An arginine projects from a helix of the target, a YcfA family protein from the Parcubacteria group, offering a partner both a positive charge and a long, partly nonpolar stem. The binder facing it is a nanobody. A model predicts every structure and binding outcome described here, and none has been measured in an assay.

Target sequence: MSKFLSMPKLKSVSYNEFVRKLLKAGYLPIRKSKHTIYLNTKKQITIPISHKHKNDIPKGLLNKLIKEMRISREEFYNL

Starting nanobody: EVQLVESGGGLVQAGGSLRLSCVASGIDLEDYLMAWYRQPPGNERDWVATIDGDDTDYADSVKGRFTVSRDNAKNTLYLQMNSLEPEDTATYYCWDEKYIIWGQGTLVTVSS

Computed backbone of the complex, before any changes:
Amino acid sequence: MSKFLSMPKLKSVSYNEFVRKLLKAGYLPIRKSKHTIYLNTKKQITIPISHKHKNDIPKGLLNKLIKEMRISREEFYNL
Amino acid sequence: EVQLVESGGGLVQAGGSLRLSCVASGIDLEDYLMAWYRQPPGNERDWVATIDGDDTDYADSVKGRFTVSRDNAKNTLYLQMNSLEPEDTATYYCWDEKYIIWGQGTLVTVSS
């Protein structure tokens, strides 16, 4: 299969929308000072999120965060 | 001084219903993302439901039986639980995204 046909375009999401997907993906929020830490104990992955819920995540940062979750872009958008 | 306080837990027979409440004080719940979690005895805390504005989402294990809602005038988040099963036995917690706080929890026990 061509990578071009199976890869969805990177579209930004808001910080709130990203958090919703983190919770659905089994991440547990932990209180921190300037960042909320989202912990997935089964995968041993930690994702820090700043409190910018009004704004869309910049696409470069979104791409990095999806890679840190160790899921495909398609998988992320289906969350 | 910001607090979330859960209530409405108790002992119920399988097939029964309960409505949980989470009353917020010191914050305004209106547009902020909130969630229900549950922790079965001896297990990790698991996600149950999310509400974000008009959008709701549910864990597969509770879809069709549980409904999350909120009443902004009362500053309260609700979880309506129907067709309860023994596997729903857990301490239920509410969580808010704005302040990243948890309530103290309310125990639900479902007997067979």

Residues are numbered sequentially along each chain, not by an antibody scheme. The arginine is the target's Arg20, which shares its helix with Asn16, Val19, Leu23 and Lys24. Nearby strands carry Leu28, Pro29, Arg31 and Thr36. The nanobody meets this surface with its framework and its three variable loops, CDR1, CDR2 and CDR3. Each round makes one change to the nanobody and compares it with the reference, the best design so far.

## Round 1: position 31

What happens when aspartate 31, in CDR1, changes to serine? The design ranks far worse. Asp31 has no lasting contact with the target, yet with serine the model cannot place the nanobody confidently. The contacts do not explain the loss.

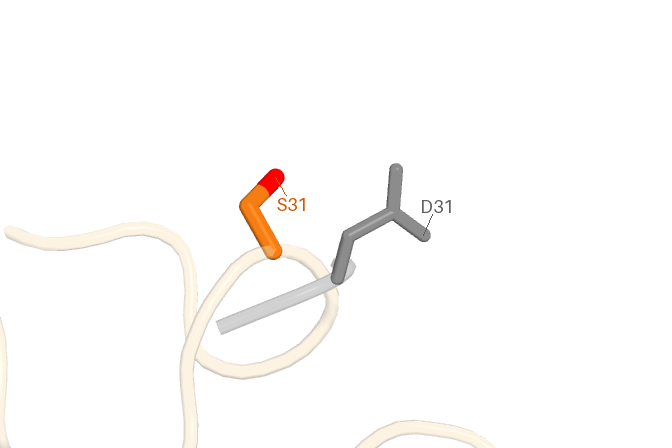
Aspartate 31 to serine, with the old side chain in gray and the new in orange; target residues, blue in these close-ups, are too distant to appear here. The close-ups each come from a single predicted structure, whose polar contacts are dashed; a bond that most other predictions lack is treated as absent in the text.

## Round 2: position 55

How does the design fare with aspartate 55, in CDR2, changed to glutamine? It is predicted to bind more tightly and becomes the reference. Asp55 forms a salt bridge with the target's Arg20, whereas the longer, neutral Gln55 lies against that arginine. The binder's Glu44 also settles against the target's Thr41. Close fit to Arg20 seems to be worth more here than a charge.

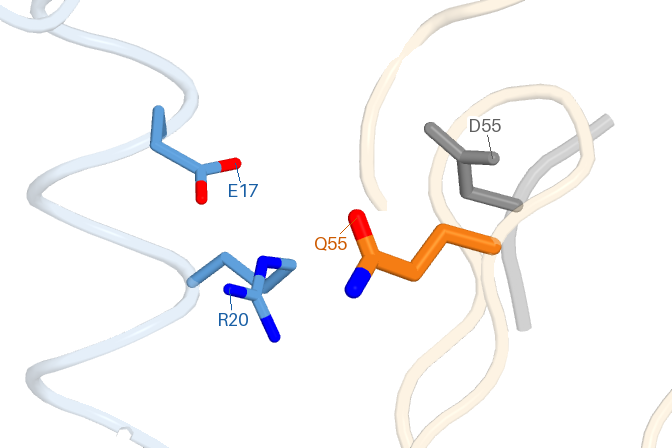
Aspartate 55 to glutamine, with the target's Glu17 and Arg20.

## Round 3: position 35

What follows from changing alanine 35, in CDR1, to glycine? The ranking falls a long way. Ala35 only grazes the target's Leu23, but without its methyl group no reliable binding arrangement emerges. Glycine frees the backbone, which may unsettle this part of the nanobody.

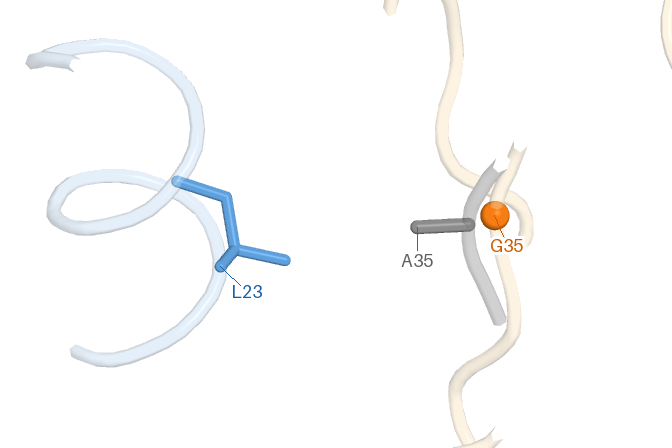
Alanine 35 to glycine, with the target's Leu23.

## Round 4: position 33

What does changing leucine 33, in CDR1, to methionine do? The design ranks better, and Met33 joins Gln55 in the reference. Both side chains rest against Asn16, Val19 and Arg20 on the target's helix, so no new partner accounts for the gain. Unbranched, flexible methionine may simply follow that surface more closely.

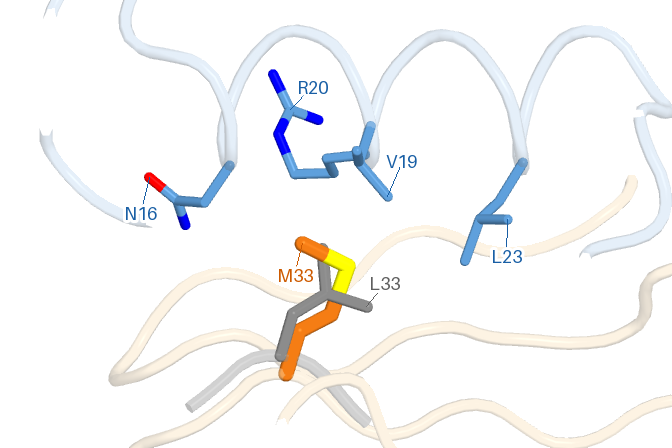
Leucine 33 to methionine, with the target's Asn16, Val19, Arg20 and Leu23.

## Round 5: position 57

What if aspartate 57, in CDR2, changes to serine? Binding is predicted to be weaker. Asp57 makes salt bridges to the target's Arg20 and Lys24, while the short, neutral serine holds neither. The binder's Asp52 picks up a salt bridge to Arg20, but Gln55 loses its contact there. The new pairing apparently cannot replace an acid set between the two positive charges.

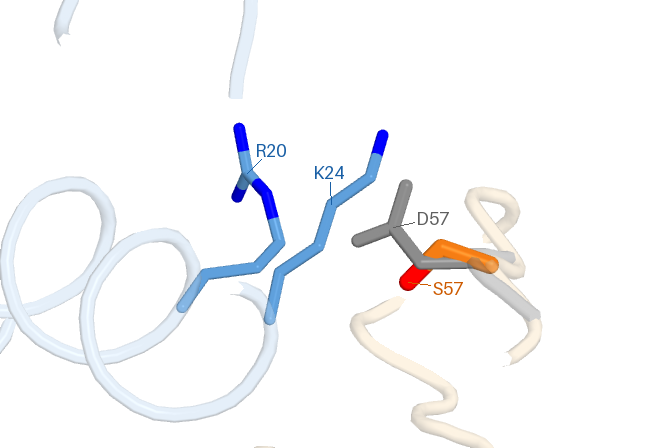
Aspartate 57 to serine, with the target's Arg20 and Lys24.

## Round 6: position 99

How does changing tyrosine 99, in CDR3, to aspartate turn out? This design ranks worse. Tyr99 makes a backbone hydrogen bond to the target's Arg31. Asp99 loses it and forms no salt bridge in return, and the binder's Glu97 loses a hydrogen bond to the target's His53. Since aspartate has the same backbone atoms, the tyrosine side chain probably helps position the loop.

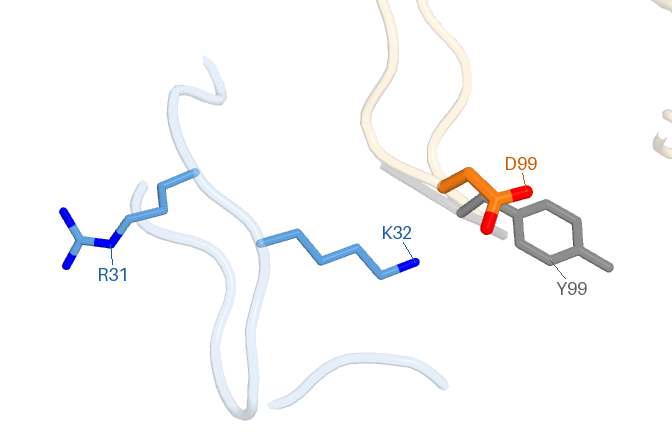
Tyrosine 99 to aspartate, with the target's Arg31 and Lys32.

## Round 7: position 100

What comes of changing isoleucine 100, in CDR3, to glutamate? The ranking is about the same, so the reference stands. Ile100 leans on the target's Arg31 and Thr36. Glu100 forms salt bridges with Arg31 and the target's Lys52, plus a hydrogen bond to Thr36, while the binder's Glu97 loses its bond to His53. That loss, or the cost of stripping water from charged groups, may cancel the gains.

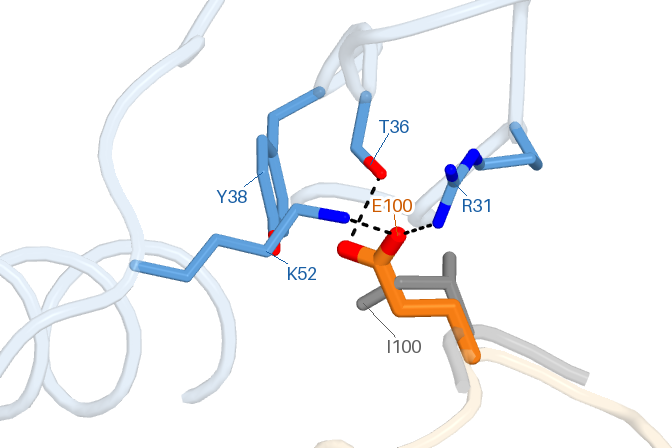
Isoleucine 100 to glutamate, with the target's Arg31, Thr36, Tyr38 and Lys52.

## Round 8: position 98

What is the effect of changing lysine 98, in CDR3, to glutamine? Predicted binding is much weaker. Neither side chain keeps hold of the target, but the binder's Tyr32 and Glu97 both lose touch with the target's His53. The effect looks indirect, perhaps acting through the shape of CDR3.

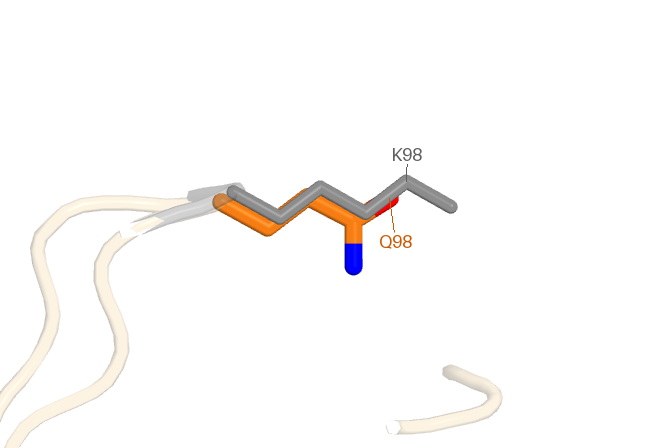
Lysine 98 to glutamine, with no target residue near enough to be drawn.

## Round 9: position 95

Where does changing tryptophan 95, in CDR3, to isoleucine leave the design? It ranks far worse than the reference. The broad ring of Trp95 spans the target's Leu23 and Pro29, linking helix and strand, while Ile95 reaches only Pro29. The binder's Lys98 and Ile100 gain contacts along the strand, but its Tyr32, Met33 and Gln55 each give one up. The nanobody seems to shift when this space is underfilled.

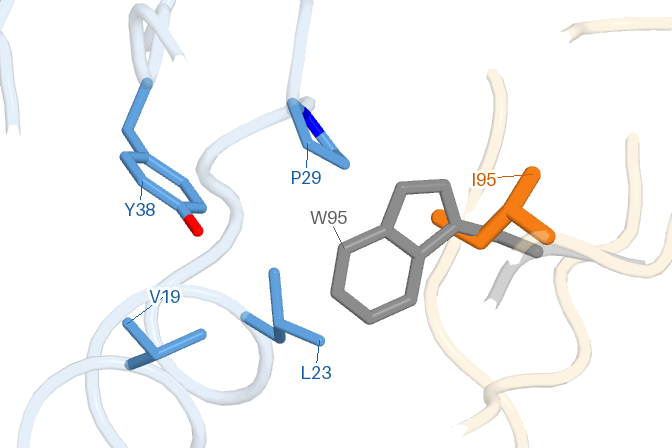
Tryptophan 95 to isoleucine, with the target's Val19, Leu23, Pro29 and Tyr38.

## Round 10: position 100

What happens when isoleucine 100 changes to proline? The design is predicted to bind more weakly. Pro100 touches the target's Arg31 and Thr36 just as isoleucine does, so the contacts offer no explanation. Proline restricts the backbone and lacks an amide hydrogen, either of which could strain CDR3.

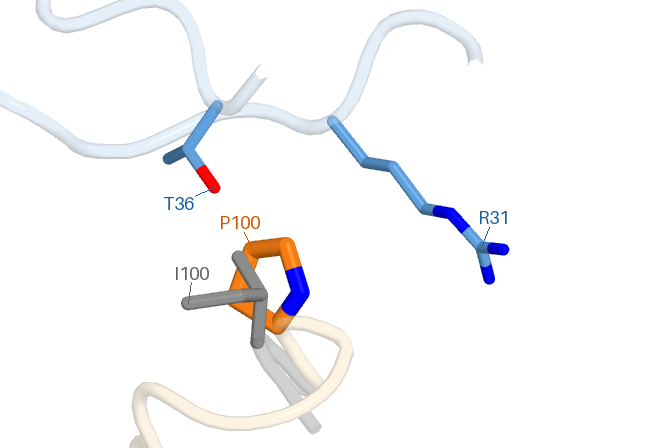
Isoleucine 100 to proline, with the target's Arg31 and Thr36.

## Round 11: position 95

What if tryptophan 95 changes to methionine? The result ranks far worse. Like isoleucine, Met95 keeps the target's Pro29 and loses Leu23. The binder's Glu97 and Lys98 find new partners, but its framework residues Tyr37 and Arg45 come away from Pro29 and Leu28, and Tyr32 leaves the target's His53. Both replacements suggest that being hydrophobic is not enough without the breadth of the ring.

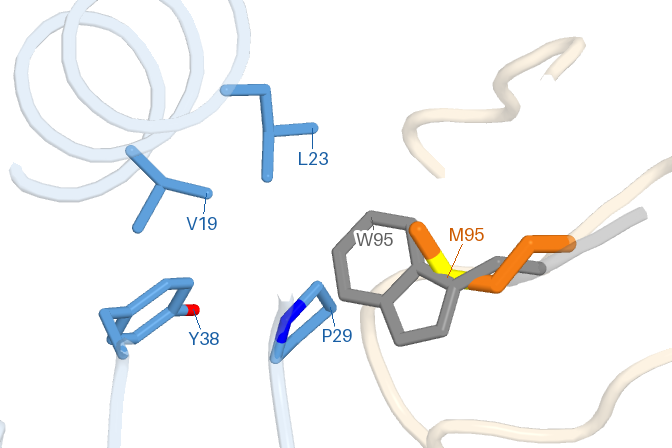
Tryptophan 95 to methionine, with the target's Val19, Leu23, Pro29 and Tyr38.

## Round 12: position 98

How does the design respond to changing lysine 98 to leucine? It is predicted to bind far more weakly. Leu98 brushes the target's Lys32 and His51, which lysine does not hold, but hydrogen bonds disappear from the binder's Tyr99 to Arg31 and from its Trp102 to the backbone of Pro29. With polar and nonpolar replacements both faring poorly, the lysine's charge or reach may help organize the loop.

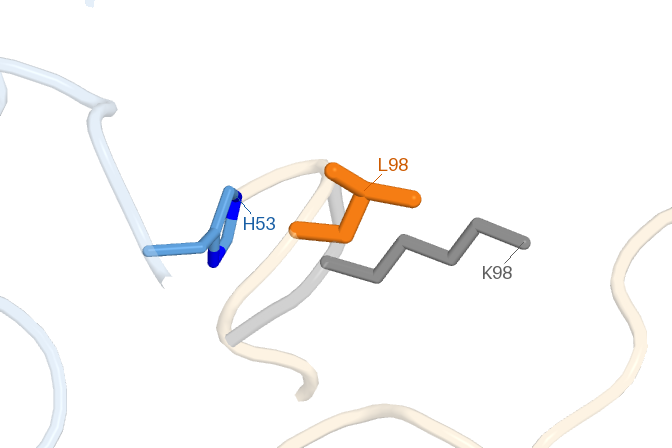
Lysine 98 to leucine, with the target's His53.

## Round 13: position 32

What does changing tyrosine 32, in CDR1, to methionine bring? The design ranks worse. In this reference Tyr32 rests against the target's His53, and Met32 finds no stable partner. Losing that contact is a possible cause, though methionine may also sit poorly in the loop.

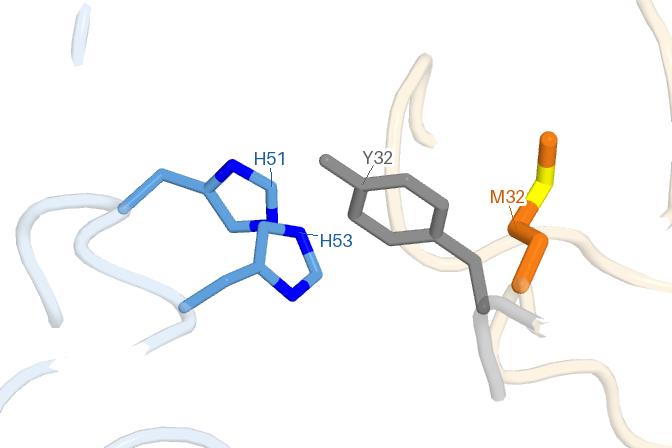
Tyrosine 32 to methionine, with the target's His51 and His53.

## Round 14: position 35

What does changing alanine 35 to glycine do now that Met33 is present? Again the design ranks far worse. The light touch on the target's Leu23 goes, as do the binder's links from Asp57 to Arg20, Tyr99 to Arg31 and Trp102 to Pro29. New contacts from its Asp52 and Ile100 do not compensate. Such widespread movement suggests that the alanine steadies the binding face.

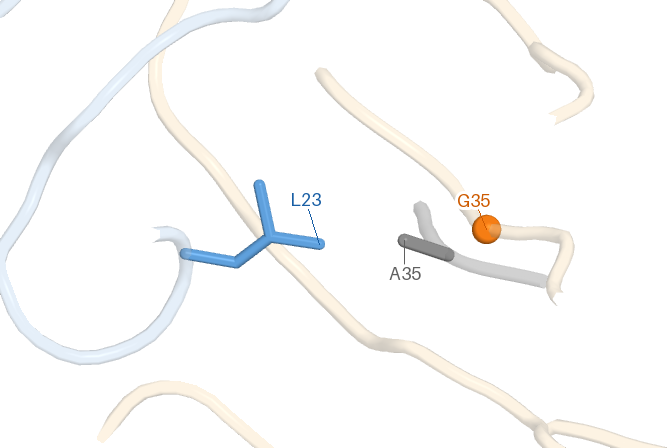
Alanine 35 to glycine in the Met33 design, with the target's Leu23.

## Round 15: position 57

What follows from changing aspartate 57 to glutamate? Weaker binding is predicted. Glu57 keeps the salt bridge to the target's Lys24 but loses the one to Arg20, which pairs with the binder's Asp52 instead. The binder's Tyr32 also leaves His53. The charge is unchanged, so the extra methylene probably misplaces it.

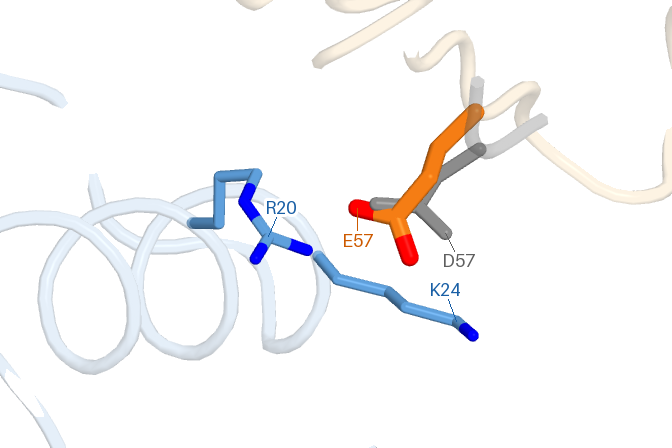
Aspartate 57 to glutamate, with the target's Arg20 and Lys24.

## Round 16: position 57

And what of changing aspartate 57 to glycine? This design ranks far worse. The salt bridges to the target's Arg20 and Lys24 vanish, and the binder's Gln55 slips off Arg20. Unlike with serine or glutamate, Asp52 gains no replacement bridge. That, along with a looser backbone, may explain the larger drop.

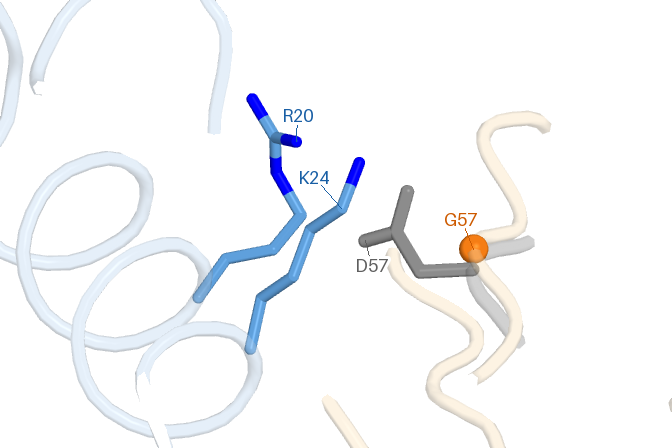
Aspartate 57 to glycine, with the target's Arg20 and Lys24.

## Round 17: position 100

How does changing isoleucine 100 to serine turn out? Tighter binding is predicted, and Ser100 is carried into the reference. Serine keeps isoleucine's contacts with the target's Arg31 and Thr36 and adds a hydrogen bond to Thr36. Glutamate makes such a bond too without a gain, so the advantage may lie in forming it with a small, uncharged side chain.

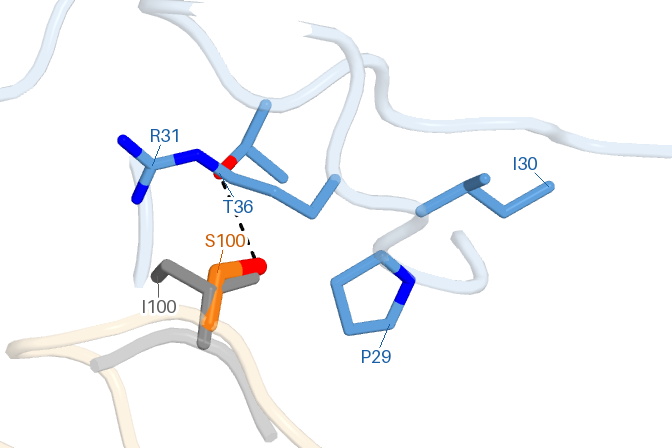
Isoleucine 100 to serine, with the target's Pro29, Ile30, Arg31 and Thr36.

## Round 18: position 32

What happens when tyrosine 32 changes to serine? The ranking hardly moves, and the reference keeps its tyrosine. With Ser100 present, Tyr32 no longer holds the target's His53, and Ser32 has no partner either, though the binder's Asp52 moves against Arg20. Unlike in round 13, there is no contact to lose, which may be why this change is tolerated.

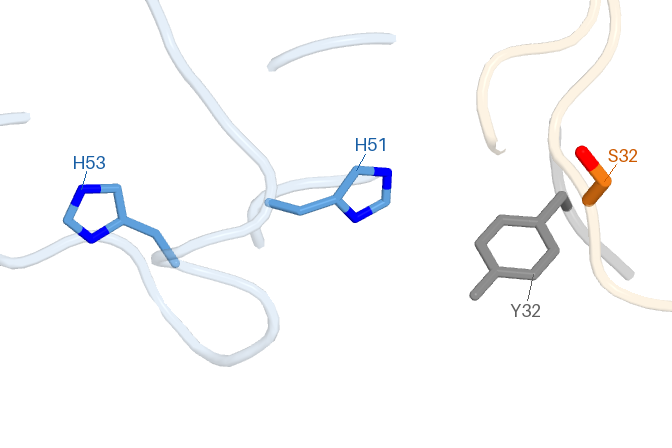
Tyrosine 32 to serine, with the target's His51 and His53.

## Round 19: position 35

What is the effect of changing alanine 35 to leucine? The design is predicted to bind much more weakly. Leu35 presses against the target's Leu23 and Pro29, but the binder's Trp95 loses Leu23 and meets Thr36, while Met33 loses Asn16 and Arg20. The larger side chain appears to crowd out its neighbors. Taken with glycine, this points to a space sized for a methyl group.

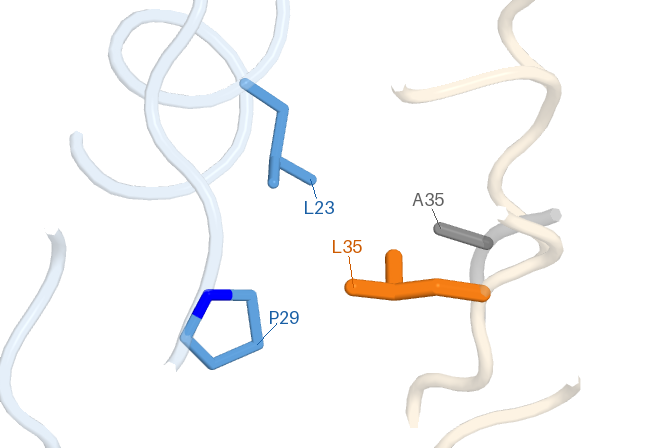
Alanine 35 to leucine, with the target's Leu23 and Pro29.

## The final design

The best design combines leucine 33 to methionine, aspartate 55 to glutamine and isoleucine 100 to serine. It ranks far better than the starting nanobody, and its interface is predicted with confidence.

Final nanobody: EVQLVESGGGLVQAGGSLRLSCVASGIDLEDYMMAWYRQPPGNERDWVATIDGDQTDYADSVKGRFTVSRDNAKNTLYLQMNSLEPEDTATYYCWDEKYSIWGQGTLVTVSS

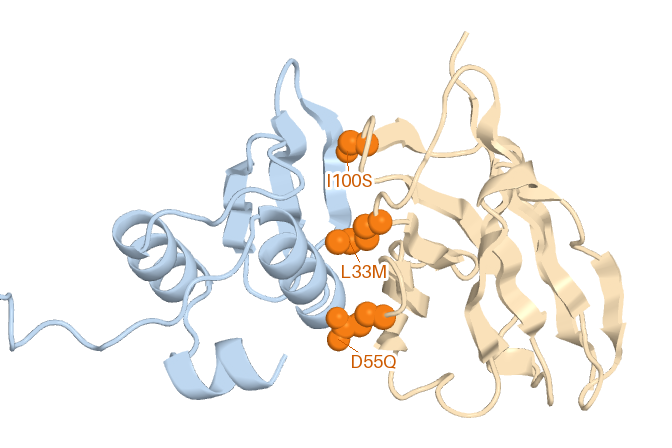
The final complex, with the target in pale blue, the nanobody in pale orange and the side chains that differ from the start as orange spheres.

## What this target wants

At the center, the predictions favor a broad aromatic side chain across the target's Leu23 and Pro29, supplied by the binder's Trp95, with a small Ala35 beside it. Framework residues surround this patch: Tyr37, Arg45 and Trp102 cover the strand around Leu28, Trp47 meets Leu23 and Lys24, and Glu44 bonds to Thr41. No round varies them, so their preferences are untested.

Along the target's helix, the predictions favor a short acid, the binder's Asp57, paired with both Arg20 and Lys24, and flexible, neutral side chains, Met33 and Gln55, lying against Arg20. Near the target's Arg31 and Thr36, they favor a small hydrogen-bonding residue, the binder's Ser100, with Tyr99 retained for its backbone bond.

In the binder, the predictions argue against smaller hydrophobic residues at 95, glycine or added bulk at 35, lengthening or removing the acid at 57, aspartate at 99, proline at 100 and methionine at 32. They also favor keeping Asp31 and Lys98, although neither holds the target directly. Extra salt bridges or hydrophobic contacts are no guarantee of tighter predicted binding, especially when they disturb the contacts already in place.